# Designing a minibinder for a NIF family HAD-type phosphatase

The target is a NIF family HAD-type phosphatase from Gammaproteobacteria.

Target sequence: MNSNKLKSSYEFSIAPNSVLALDLEGTLISNAMSQIPRPNLHPFLTNCKQAFQRIVIFTAINEERFRKIAILLSDEGAAPEWFKDLEYINWSGEHKDLNFIPNSNMSRTILVDDRVEYIQPSQIDYWLYIPEFAPPYPGADNELNLLWEKLLKRHSDLMK

Starting binder sequence: MKLSKEAKETLEGYKQEQKEAIERARTRFEFFTKGMSPEEKAIKLKELEEKIAAVREYYKQQMEKYLEKVKEEQKKQ

Predicted complex (target, then binder):
């Protein structure tokens, strides 16, 4: 309701010991094949960098593939240059268990993912849902801006 | 028209991507409609059917565009 702040990049205080874990396919991009950046990707990532102490990539795509995609996105200006250098989380099994994130405090971690089937049931409170970026990949998709508003609330809570 | 190995693999990639997108839509439908009344679920089912139709149309267009590009490239050779 009360959104009197600009949505462009702000300087924020970094939330201490925070971890923002980001899914790739269906969340930030279409998929590994088409590699269409979700609308507002660059300003979204820029805002996240200014607010969270660690940003990690938590995806079913292997690390080599992620790095190649990230380089292409950065080269075309769709993602910041540092995106290709984000920490990649090695994981296995059916769920994105936050215990796979080394040296982290789960209560200060946020997992952003469009796929409910990846969420460890005991950790659902740390999940922040985003609707899938799905075919036909509309240019009017606004879900990253809406997600950022939710992240601002989580950031405020982490700063208390 | 004779399709190269690369063209056949690209078309198969689109077909696989379509299949997976539809499977995800159905999985999400089942998850988010759990516990809904039959009347509410019927509304969501209609929305699912429209989404699946849009996904199929999208990939049909992608494959048609790709095949037209291949035909034009073959004419130039």
């Amino acid at each position: 309701m009360n959104s009197n702040k600009l949505k462009s990049s702000y300087e924020f205080s970094i939330a201490p010991n925070s971890v923002l874990a980001l899914d790739l396919e269906g969340t930030l991009i279409s998929n590994a094949m088409s590699q269409i950046p979700r609308p507002n990707l660059h300003p979204f990532l820029t805002n996240c960098k200014q607010a969270f102490q660690r940003i990690v990539i938590f995806t079913a795509i292997n690390e080599e593939r992620f790095r190649k995609i990230a380089i292409l996105l950065s080269d075309e200006g769709a993602a910041p240059e540092w995106f290709k250098d984000l920490e990649y989380i090695n994981w296995s099994g059916e769920h994105k268990d936050l215990n796979f994130i080394p040296n982290s405090n789960m209560s200060r971690t946020i997992l952003v993912d469009d796929r409910v089937e990846y969420i460890q049931p005991s950790q659902i409170d740390y999940w922040l849902y985003i609707p899938e970026f799905a075919p036909p990949y509309p240019g009017a998709d606004n879900e990253l801006n809406l997600l950022w508003e939710k992240l601002l609330k989580r950031h405020s809570d982490l700063m208390k | 028209m004779k399709l190269s190995k690369e063209a056949k693999e690209t078309l198969e990639g689109y077909k696989q991507e379509q299949k997976e997108a539809i499977e995800r839509a159905r999985t999400r439908f089942e998850f988010f409609t759990k516990g809904m009344s039959p009347e509410e679920k019927a509304i969501k089912l209609k929305e699912l059917e429209e989404k699946i139709a849009a996904v199929r149309e999208y990939y049909k267009q992608q494959m048609e565009k790709y095949l037209e590009k291949v035909k034009e490239e073959q004419k130039k050779q």

All structures and binding effects described here are computed rather than measured, and they may be mistaken.

## p.Phe31Leu

What does p.Phe31Leu, in the binder's first helix, do to the starting design?

It is predicted to diminish binding. Phe31 rests against the target's Val116, whereas the leucine variant cannot be placed reliably on the target. Leucine is also hydrophobic, so the loss may reflect the reach and flat face of the missing ring. The starting design remains the current lead.

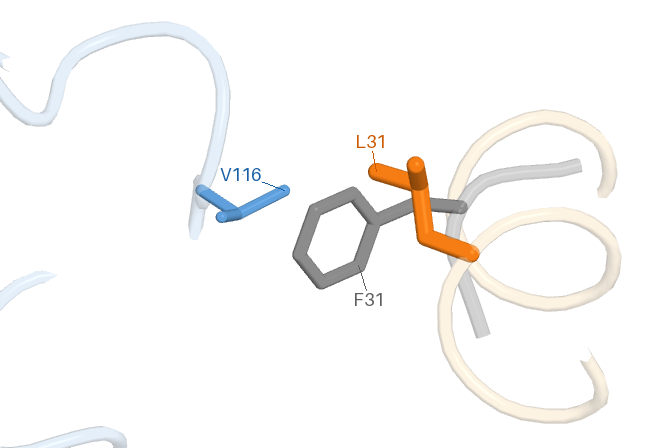
Close-up of p.Phe31Leu near the target's Val116, with the old side chain in gray, the new one in orange and the target's residues in blue. The close-ups each come from a single predicted structure, whose polar contacts are dashed; the text follows the consensus of the predictions, so the two can differ.

## p.Tyr59Arg

How does p.Tyr59Arg fare in the second helix?

Predicted binding is reduced. Tyr59 lies against the target's Pro135, a common pairing of aromatic ring and proline. With arginine the binding arrangement becomes uncertain, perhaps because a flexible, charged chain covers proline less well. Tyr59 stays.

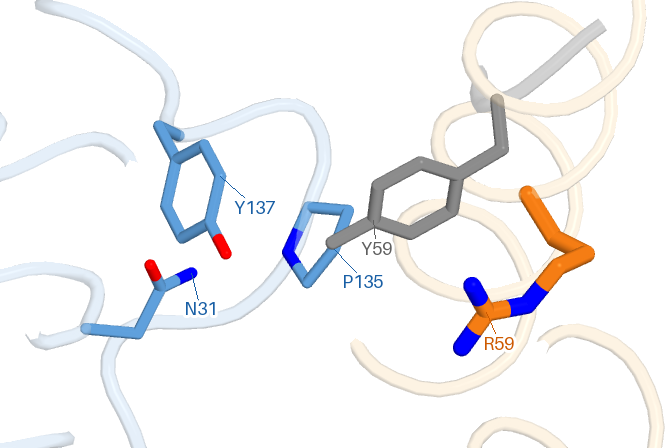
The p.Tyr59Arg change, with target residues Asn31, Pro135 and Tyr137.

## p.Phe32Asn

What follows from p.Phe32Asn in the first helix?

The change is expected to reduce affinity. Phe32 touches the target's Tyr129, and no dependable complex emerges with asparagine. A small amide probably cannot replace the nonpolar contact between the rings, and the change is dropped.

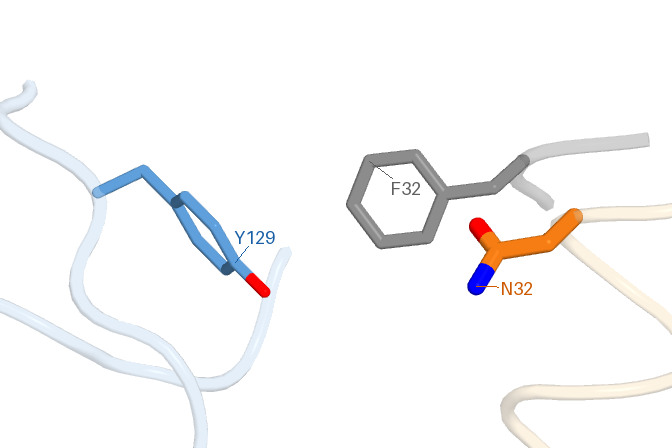
The p.Phe32Asn change beside the target's Tyr129.

## p.Ala21Asp and p.Arg28Tyr

What happens when the first helix takes both p.Ala21Asp and p.Arg28Tyr?

The pair is predicted to diminish binding. Ala21 has no lasting contact with the target, but Arg28 forms a salt bridge with the target's Asp114, hydrogen-bonds to its backbone and also lies against Glu132. The variant's placement is unresolved.

Removing a positive charge and adding a negative one plausibly suits this acidic patch poorly, though the two effects cannot be separated. Neither change is kept.

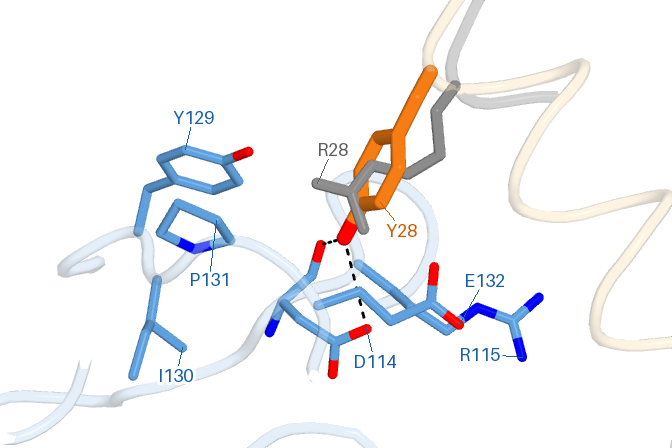
The p.Arg28Tyr change among target residues including Asp114, Arg115 and Glu132.

## p.Glu68Ala

Does p.Glu68Ala, in the second helix, make a difference?

It is predicted to boost binding. Neither glutamate nor alanine makes a steady contact with the target here, so the interface does not explain the gain. Alanine favors helices and removes a negative charge, either of which might help indirectly. This variant becomes the current lead.

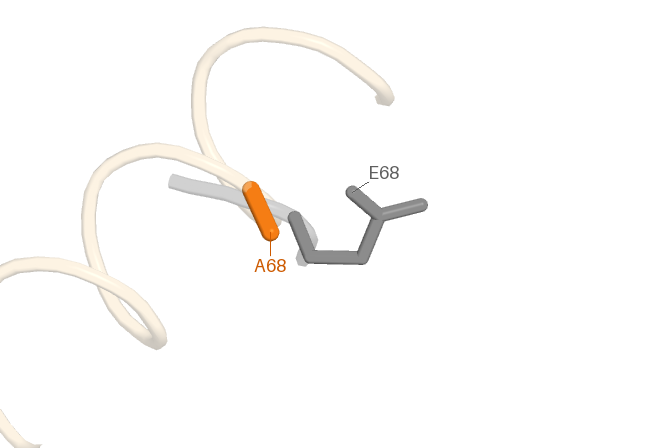
The p.Glu68Ala change, with no target residue near enough to be drawn.

## p.Ala54Asp

With Ala68 in place, what is the effect of p.Ala54Asp in the same helix?

Predicted binding is reduced. Ala54 only grazes the target's Pro136, and the aspartate variant has no well-defined position on the target. A carboxylate may be costly so close to a nonpolar ring, and aspartate is also a poorer helix former. Ala54 is retained.

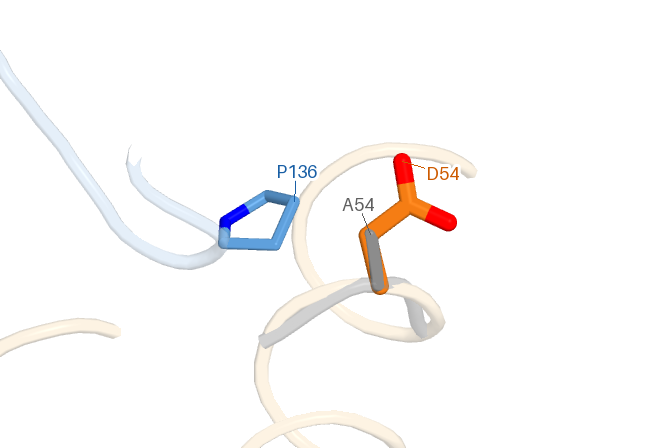
The p.Ala54Asp change near the target's Pro136, with the variant laid onto the earlier design's pose.

## p.Thr27Ser

How does the current lead respond to p.Thr27Ser in the first helix?

Affinity is expected to fall. Thr27 brushes the target's Val116 and Glu117, and with serine the complex is no longer modelled with confidence. Serine keeps the hydroxyl but lacks the methyl group, which may supply a little useful packing, although such faint contacts offer only a weak explanation. Thr27 stays.

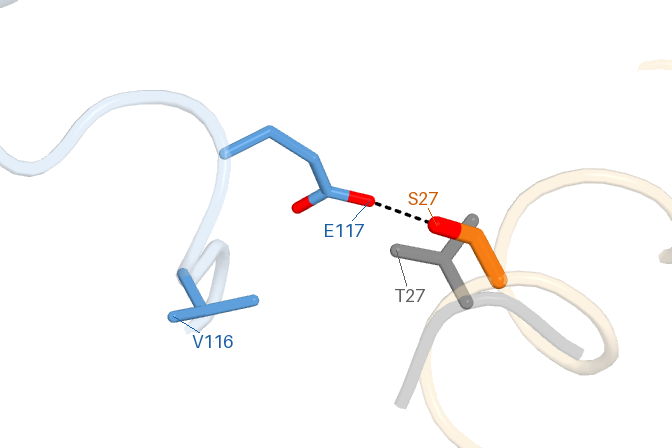
The p.Thr27Ser change beside the target's Val116 and Glu117.

## p.Phe32Trp

What comes of p.Phe32Trp?

It is predicted to diminish binding sharply. In the current lead, Phe32 sits against both Val116 and Tyr129 of the target, while the tryptophan variant finds no reliable fit. Since asparagine also fares poorly, the site seems to need a nonpolar group of a particular size and shape. The change is discarded.

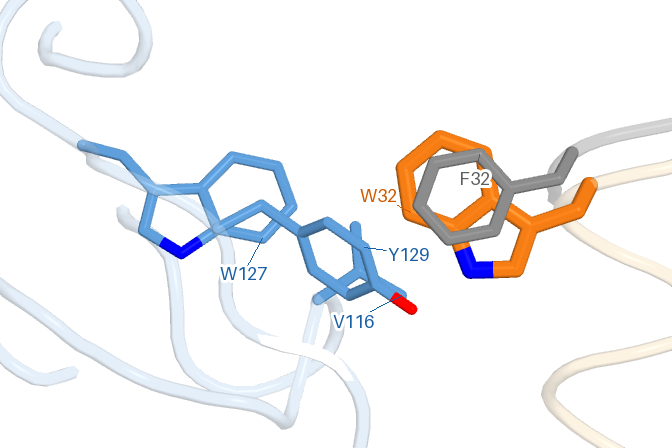
The p.Phe32Trp change, with target residues Val116, Trp127 and Tyr129.

## p.Arg28Lys

What does p.Arg28Lys do in the first helix?

It is expected to enhance affinity greatly. In the current lead, Arg28 forms salt bridges with the target's Asp114 and Glu132, presses against both and hydrogen-bonds to the Asp114 backbone. Lysine keeps the salt bridges but gives up the packing and the backbone bond.

The contacts alone do not account for so large a gain. Positive charge may be what matters, with lysine's compact tip easier to accommodate than arginine's broad one. This variant is now the current lead, with Ala68 and Lys28.

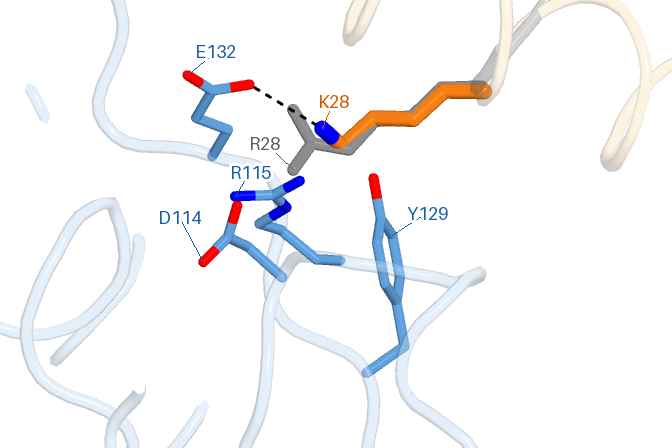
The p.Arg28Lys change, with target residues Asp114, Arg115, Tyr129 and Glu132.

## p.Ala21Tyr and p.Phe31Tyr

How do p.Ala21Tyr and p.Phe31Tyr, both in the first helix, fare together?

Predicted binding is improved. Where Ala21 makes no steady contact, Tyr21 hydrogen-bonds to the target's Ser30 backbone and to its Asn31 and Tyr137, and nestles against Glu132, Ala134 and Pro135. The binder's Tyr31 meets the target's Val116 and Trp127, just as Phe31 does in the current lead.

Tyrosine offers a ring for packing and a hydroxyl for bonding, which suits the mixed loop surface facing position 21. That makes Tyr21 the likelier source of the gain, but neither change is tested alone. Both join the current lead.

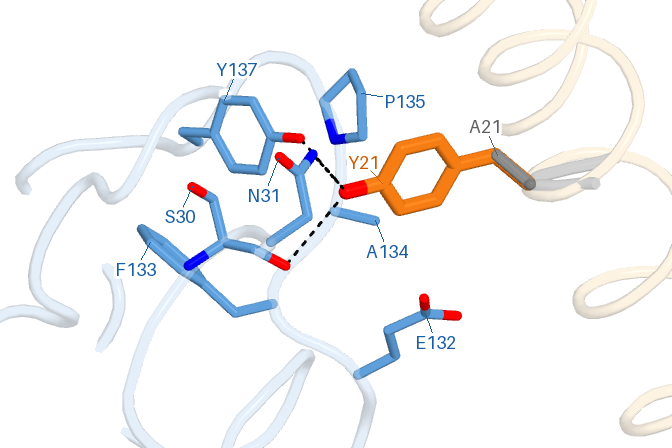
The p.Ala21Tyr change among target residues including Ser30, Asn31, Glu132, Ala134, Pro135 and Tyr137.

## p.Tyr58Thr

What is the result of p.Tyr58Thr in the second helix?

The change is predicted to diminish binding. Tyr58 spans the target's Pro135, Pro136 and Tyr137, whereas threonine reaches only Pro135. The short side chain apparently leaves too much of this ring-rich loop uncovered, and Tyr58 is kept.

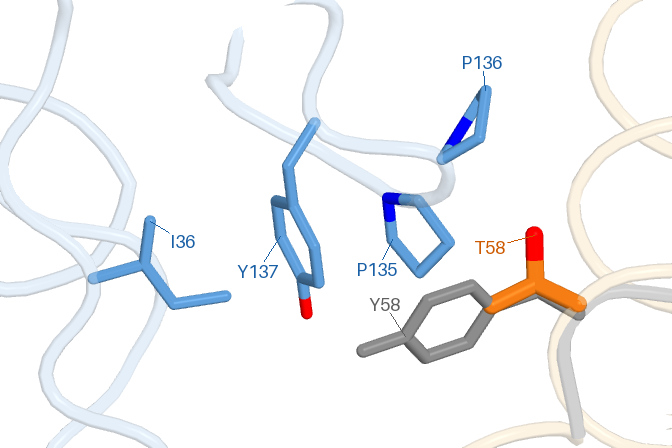
The p.Tyr58Thr change, with target residues Ile36, Pro135, Pro136 and Tyr137.

## p.Phe32Asn and p.Tyr59Phe

What if p.Phe32Asn in the first helix is combined with p.Tyr59Phe in the second?

Predicted binding is greatly reduced. In the current lead, Phe32 contacts the target's Val116 and Tyr129, and Tyr59 contacts its Pro135. The variant cannot be positioned with any certainty.

Asn32 is a likely contributor, since it is unfavorable by itself in the starting design. Phe59 keeps the ring and loses only the hydroxyl, but its own effect is unknown. Both are dropped.

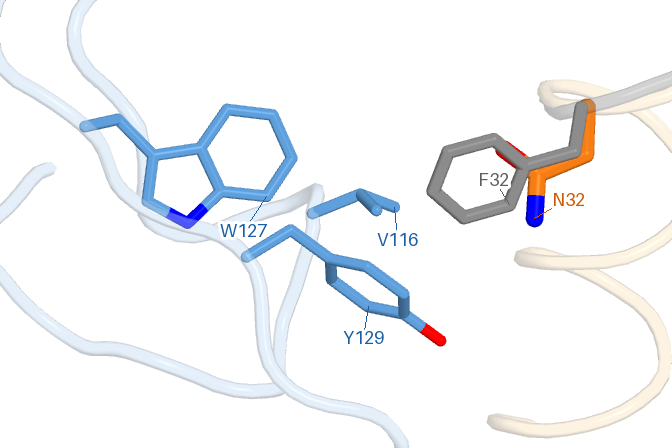
The p.Phe32Asn change near the target's Val116, Trp127 and Tyr129, with the variant laid onto the earlier design's pose.

## p.Glu17Ile and p.Phe32Leu

Where do p.Glu17Ile and p.Phe32Leu, both in the first helix, leave the design?

They are expected to reduce affinity substantially. Glu17 only skims the target's Asn31 and Met33 in the current lead, while Phe32 rests on Val116 and Tyr129. No trustworthy complex is modelled for the variant.

Leucine may lack the shape needed at position 32, in keeping with the other replacements there, but the loss of a polar side chain at 17 could also matter. The current lead stands.

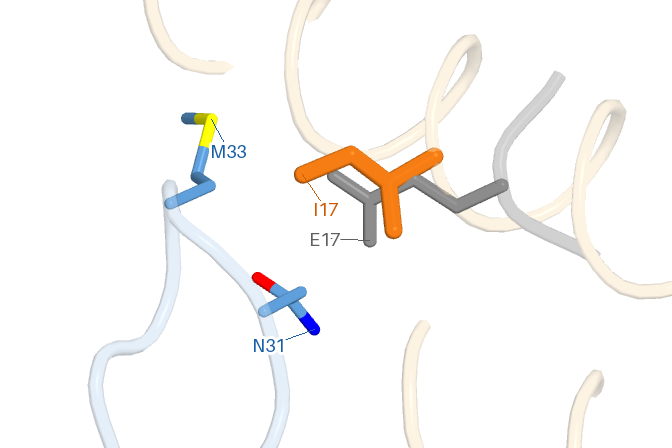
The p.Glu17Ile change beside the target's Asn31 and Met33.

## p.Arg24Leu and p.Tyr59Trp

What do p.Arg24Leu in the first helix and p.Tyr59Trp in the second do together?

They are predicted to diminish binding severely, and the variant's placement is uncertain. Arg24 forms a salt bridge with the target's Glu132 and lies against both Glu132 and Arg115, despite sharing the latter's charge. Tyr59 leans on the target's Pro135.

Leucine removes the possible repulsion but cannot form the salt bridge, and tryptophan may be too bulky at 59. Either could be responsible, and neither is carried forward.

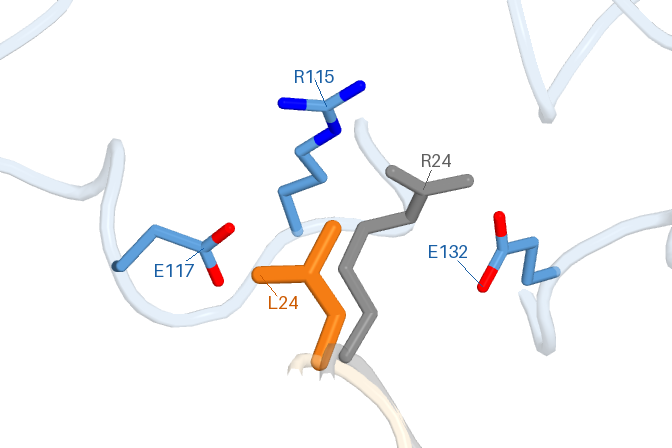
The p.Arg24Leu change near the target's Arg115, Glu117 and Glu132, with the variant laid onto the earlier design's pose.

## p.Glu17Tyr and p.Arg24Glu

How does the first helix respond to p.Glu17Tyr with p.Arg24Glu?

Predicted binding is much reduced, with no reliable model of the complex. Glutamate at 24 could in principle pair with the target's Arg115, but it also swaps Arg24's attraction to Glu132 for a like charge. Tyrosine at 17 adds bulk where glutamate only just reaches the target's Asn31 and Met33. The charge reversal is a plausible cause, though it is not isolated, and both changes are set aside.

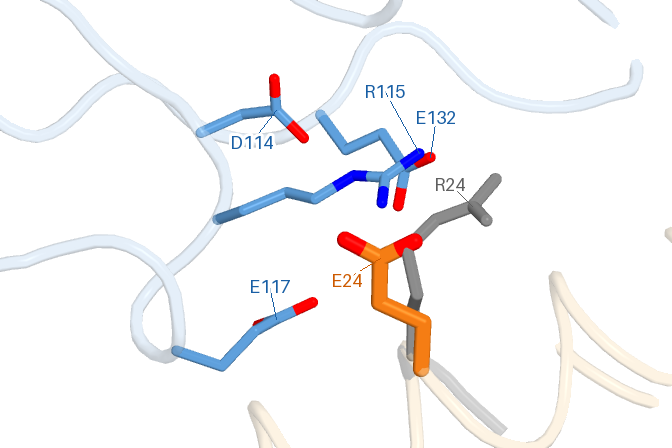
The p.Arg24Glu change near the target's Asp114, Arg115, Glu117 and Glu132, with the variant laid onto the earlier design's pose.

## p.Tyr58Trp

What does p.Tyr58Trp do in the second helix?

Predicted binding is essentially unchanged. Tryptophan covers the target's Pro135, Pro136 and Tyr137, as tyrosine does. Taken with the threonine variant, this suggests that a broad aromatic face matters more here than the hydroxyl. With no clear gain, the current lead keeps Tyr58.

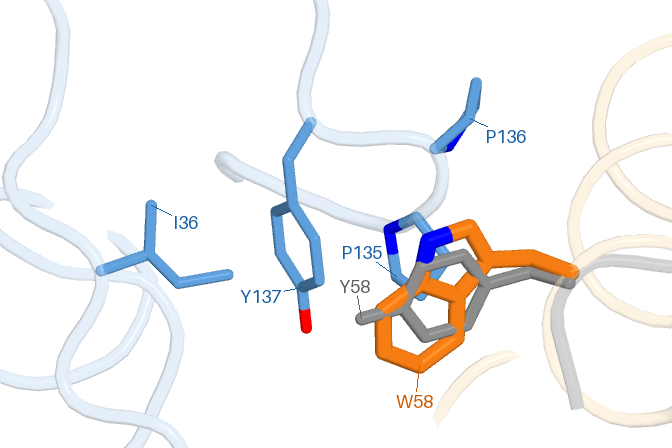
The p.Tyr58Trp change, with target residues Ile36, Pro135, Pro136 and Tyr137.

## p.Tyr21Val and p.Tyr31Val

What happens with p.Tyr21Val and p.Tyr31Val in the first helix?

A large drop in affinity is expected, and the variant has no settled position on the target. Valine's side chain cannot make Tyr21's hydrogen bonds to the target's Ser30, Asn31 and Tyr137. It is probably also too short to match Tyr21's packing around Pro135, or Tyr31's against Val116 and Trp127. The share of each change is unknown, and both tyrosines stay.

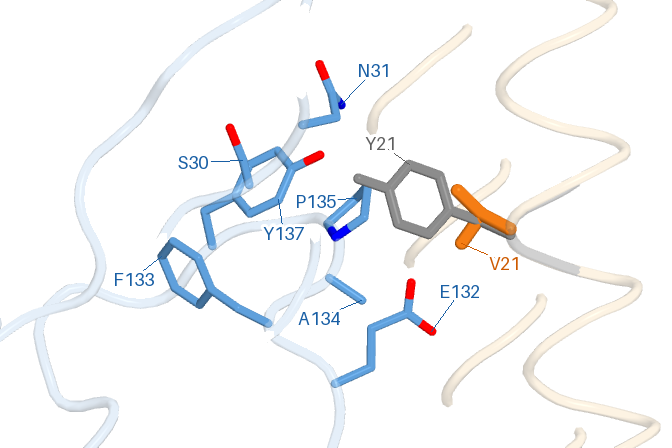
The p.Tyr21Val change among target residues including Ser30, Asn31, Pro135 and Tyr137, with the variant laid onto the earlier design's pose.

## p.Arg24Trp

What is the effect of p.Arg24Trp?

It is predicted to diminish binding strongly. Arg24 lies along the target's Arg115 and pairs with Glu132, whereas the tryptophan variant cannot be placed convincingly. An indole ring can stack against arginine but cannot form a salt bridge. Together with the variants carrying leucine or glutamate here, this suggests that pairing with Glu132 outweighs any repulsion from Arg115. Arg24 remains.

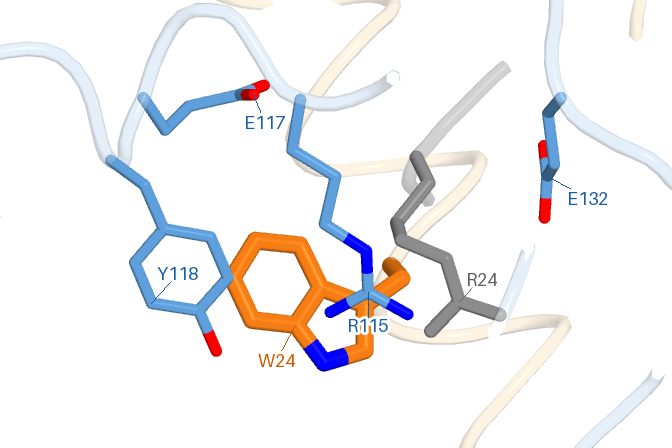
The p.Arg24Trp change, with target residues Arg115, Glu117, Tyr118 and Glu132.

## The overall best design

The best design carries p.Ala21Tyr, p.Arg28Lys, p.Phe31Tyr and p.Glu68Ala. Its predicted binding is greatly improved over the start, and its interface is modelled with confidence.

Final binder sequence: MKLSKEAKETLEGYKQEQKEYIERARTKFEYFTKGMSPEEKAIKLKELEEKIAAVREYYKQQMEKYLAKVKEEQKKQ

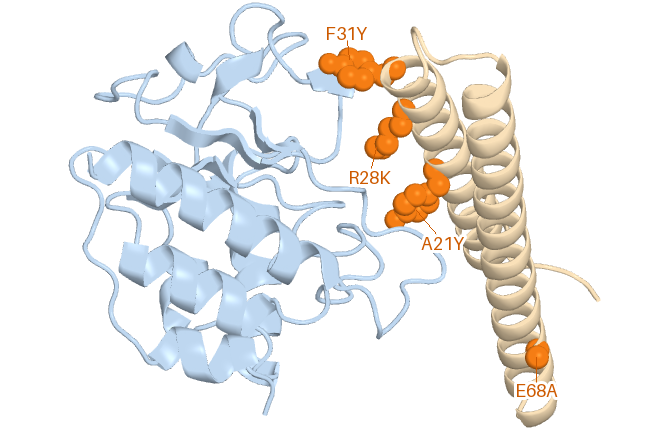
The whole final complex, with the target in pale blue, the binder in pale orange and the side chains that differ from the start as orange spheres.

## What this target wants from a binder

In the middle of the binder's first helix, the predictions favor positive charge facing the target's acidic loop residues. Arg24 and Lys28 both pair with Glu132 in the final model, and lysine is preferred to arginine at 28. Nearby, Tyr21 combines packing against Glu132, Ala134 and Pro135 with hydrogen bonds to the target's Ser30, Asn31 and Tyr137.

Aromatic rings carry most of the remaining interface. The binder's Tyr31 and Phe32 cover the target's Val116, Trp127 and Tyr129, and no tested replacement for Phe32 appears in a variant that holds up. On the second helix, Val55, Tyr58 and Tyr59 meet the target's Pro135, with Tyr58 extending over Pro136 and Tyr137. Position 58 accepts either tyrosine or tryptophan. Away from the interface, alanine is favored over glutamate at 68, for reasons the contacts do not reveal.

The predictions argue against losing the positive charge at 24 or 28, replacing the interface rings with smaller or charged side chains, and enlarging Phe32 to tryptophan, though some of this evidence comes from paired changes. Even the lightly touching positions call for care, with serine at 27 and aspartate at 54 both expected to reduce affinity.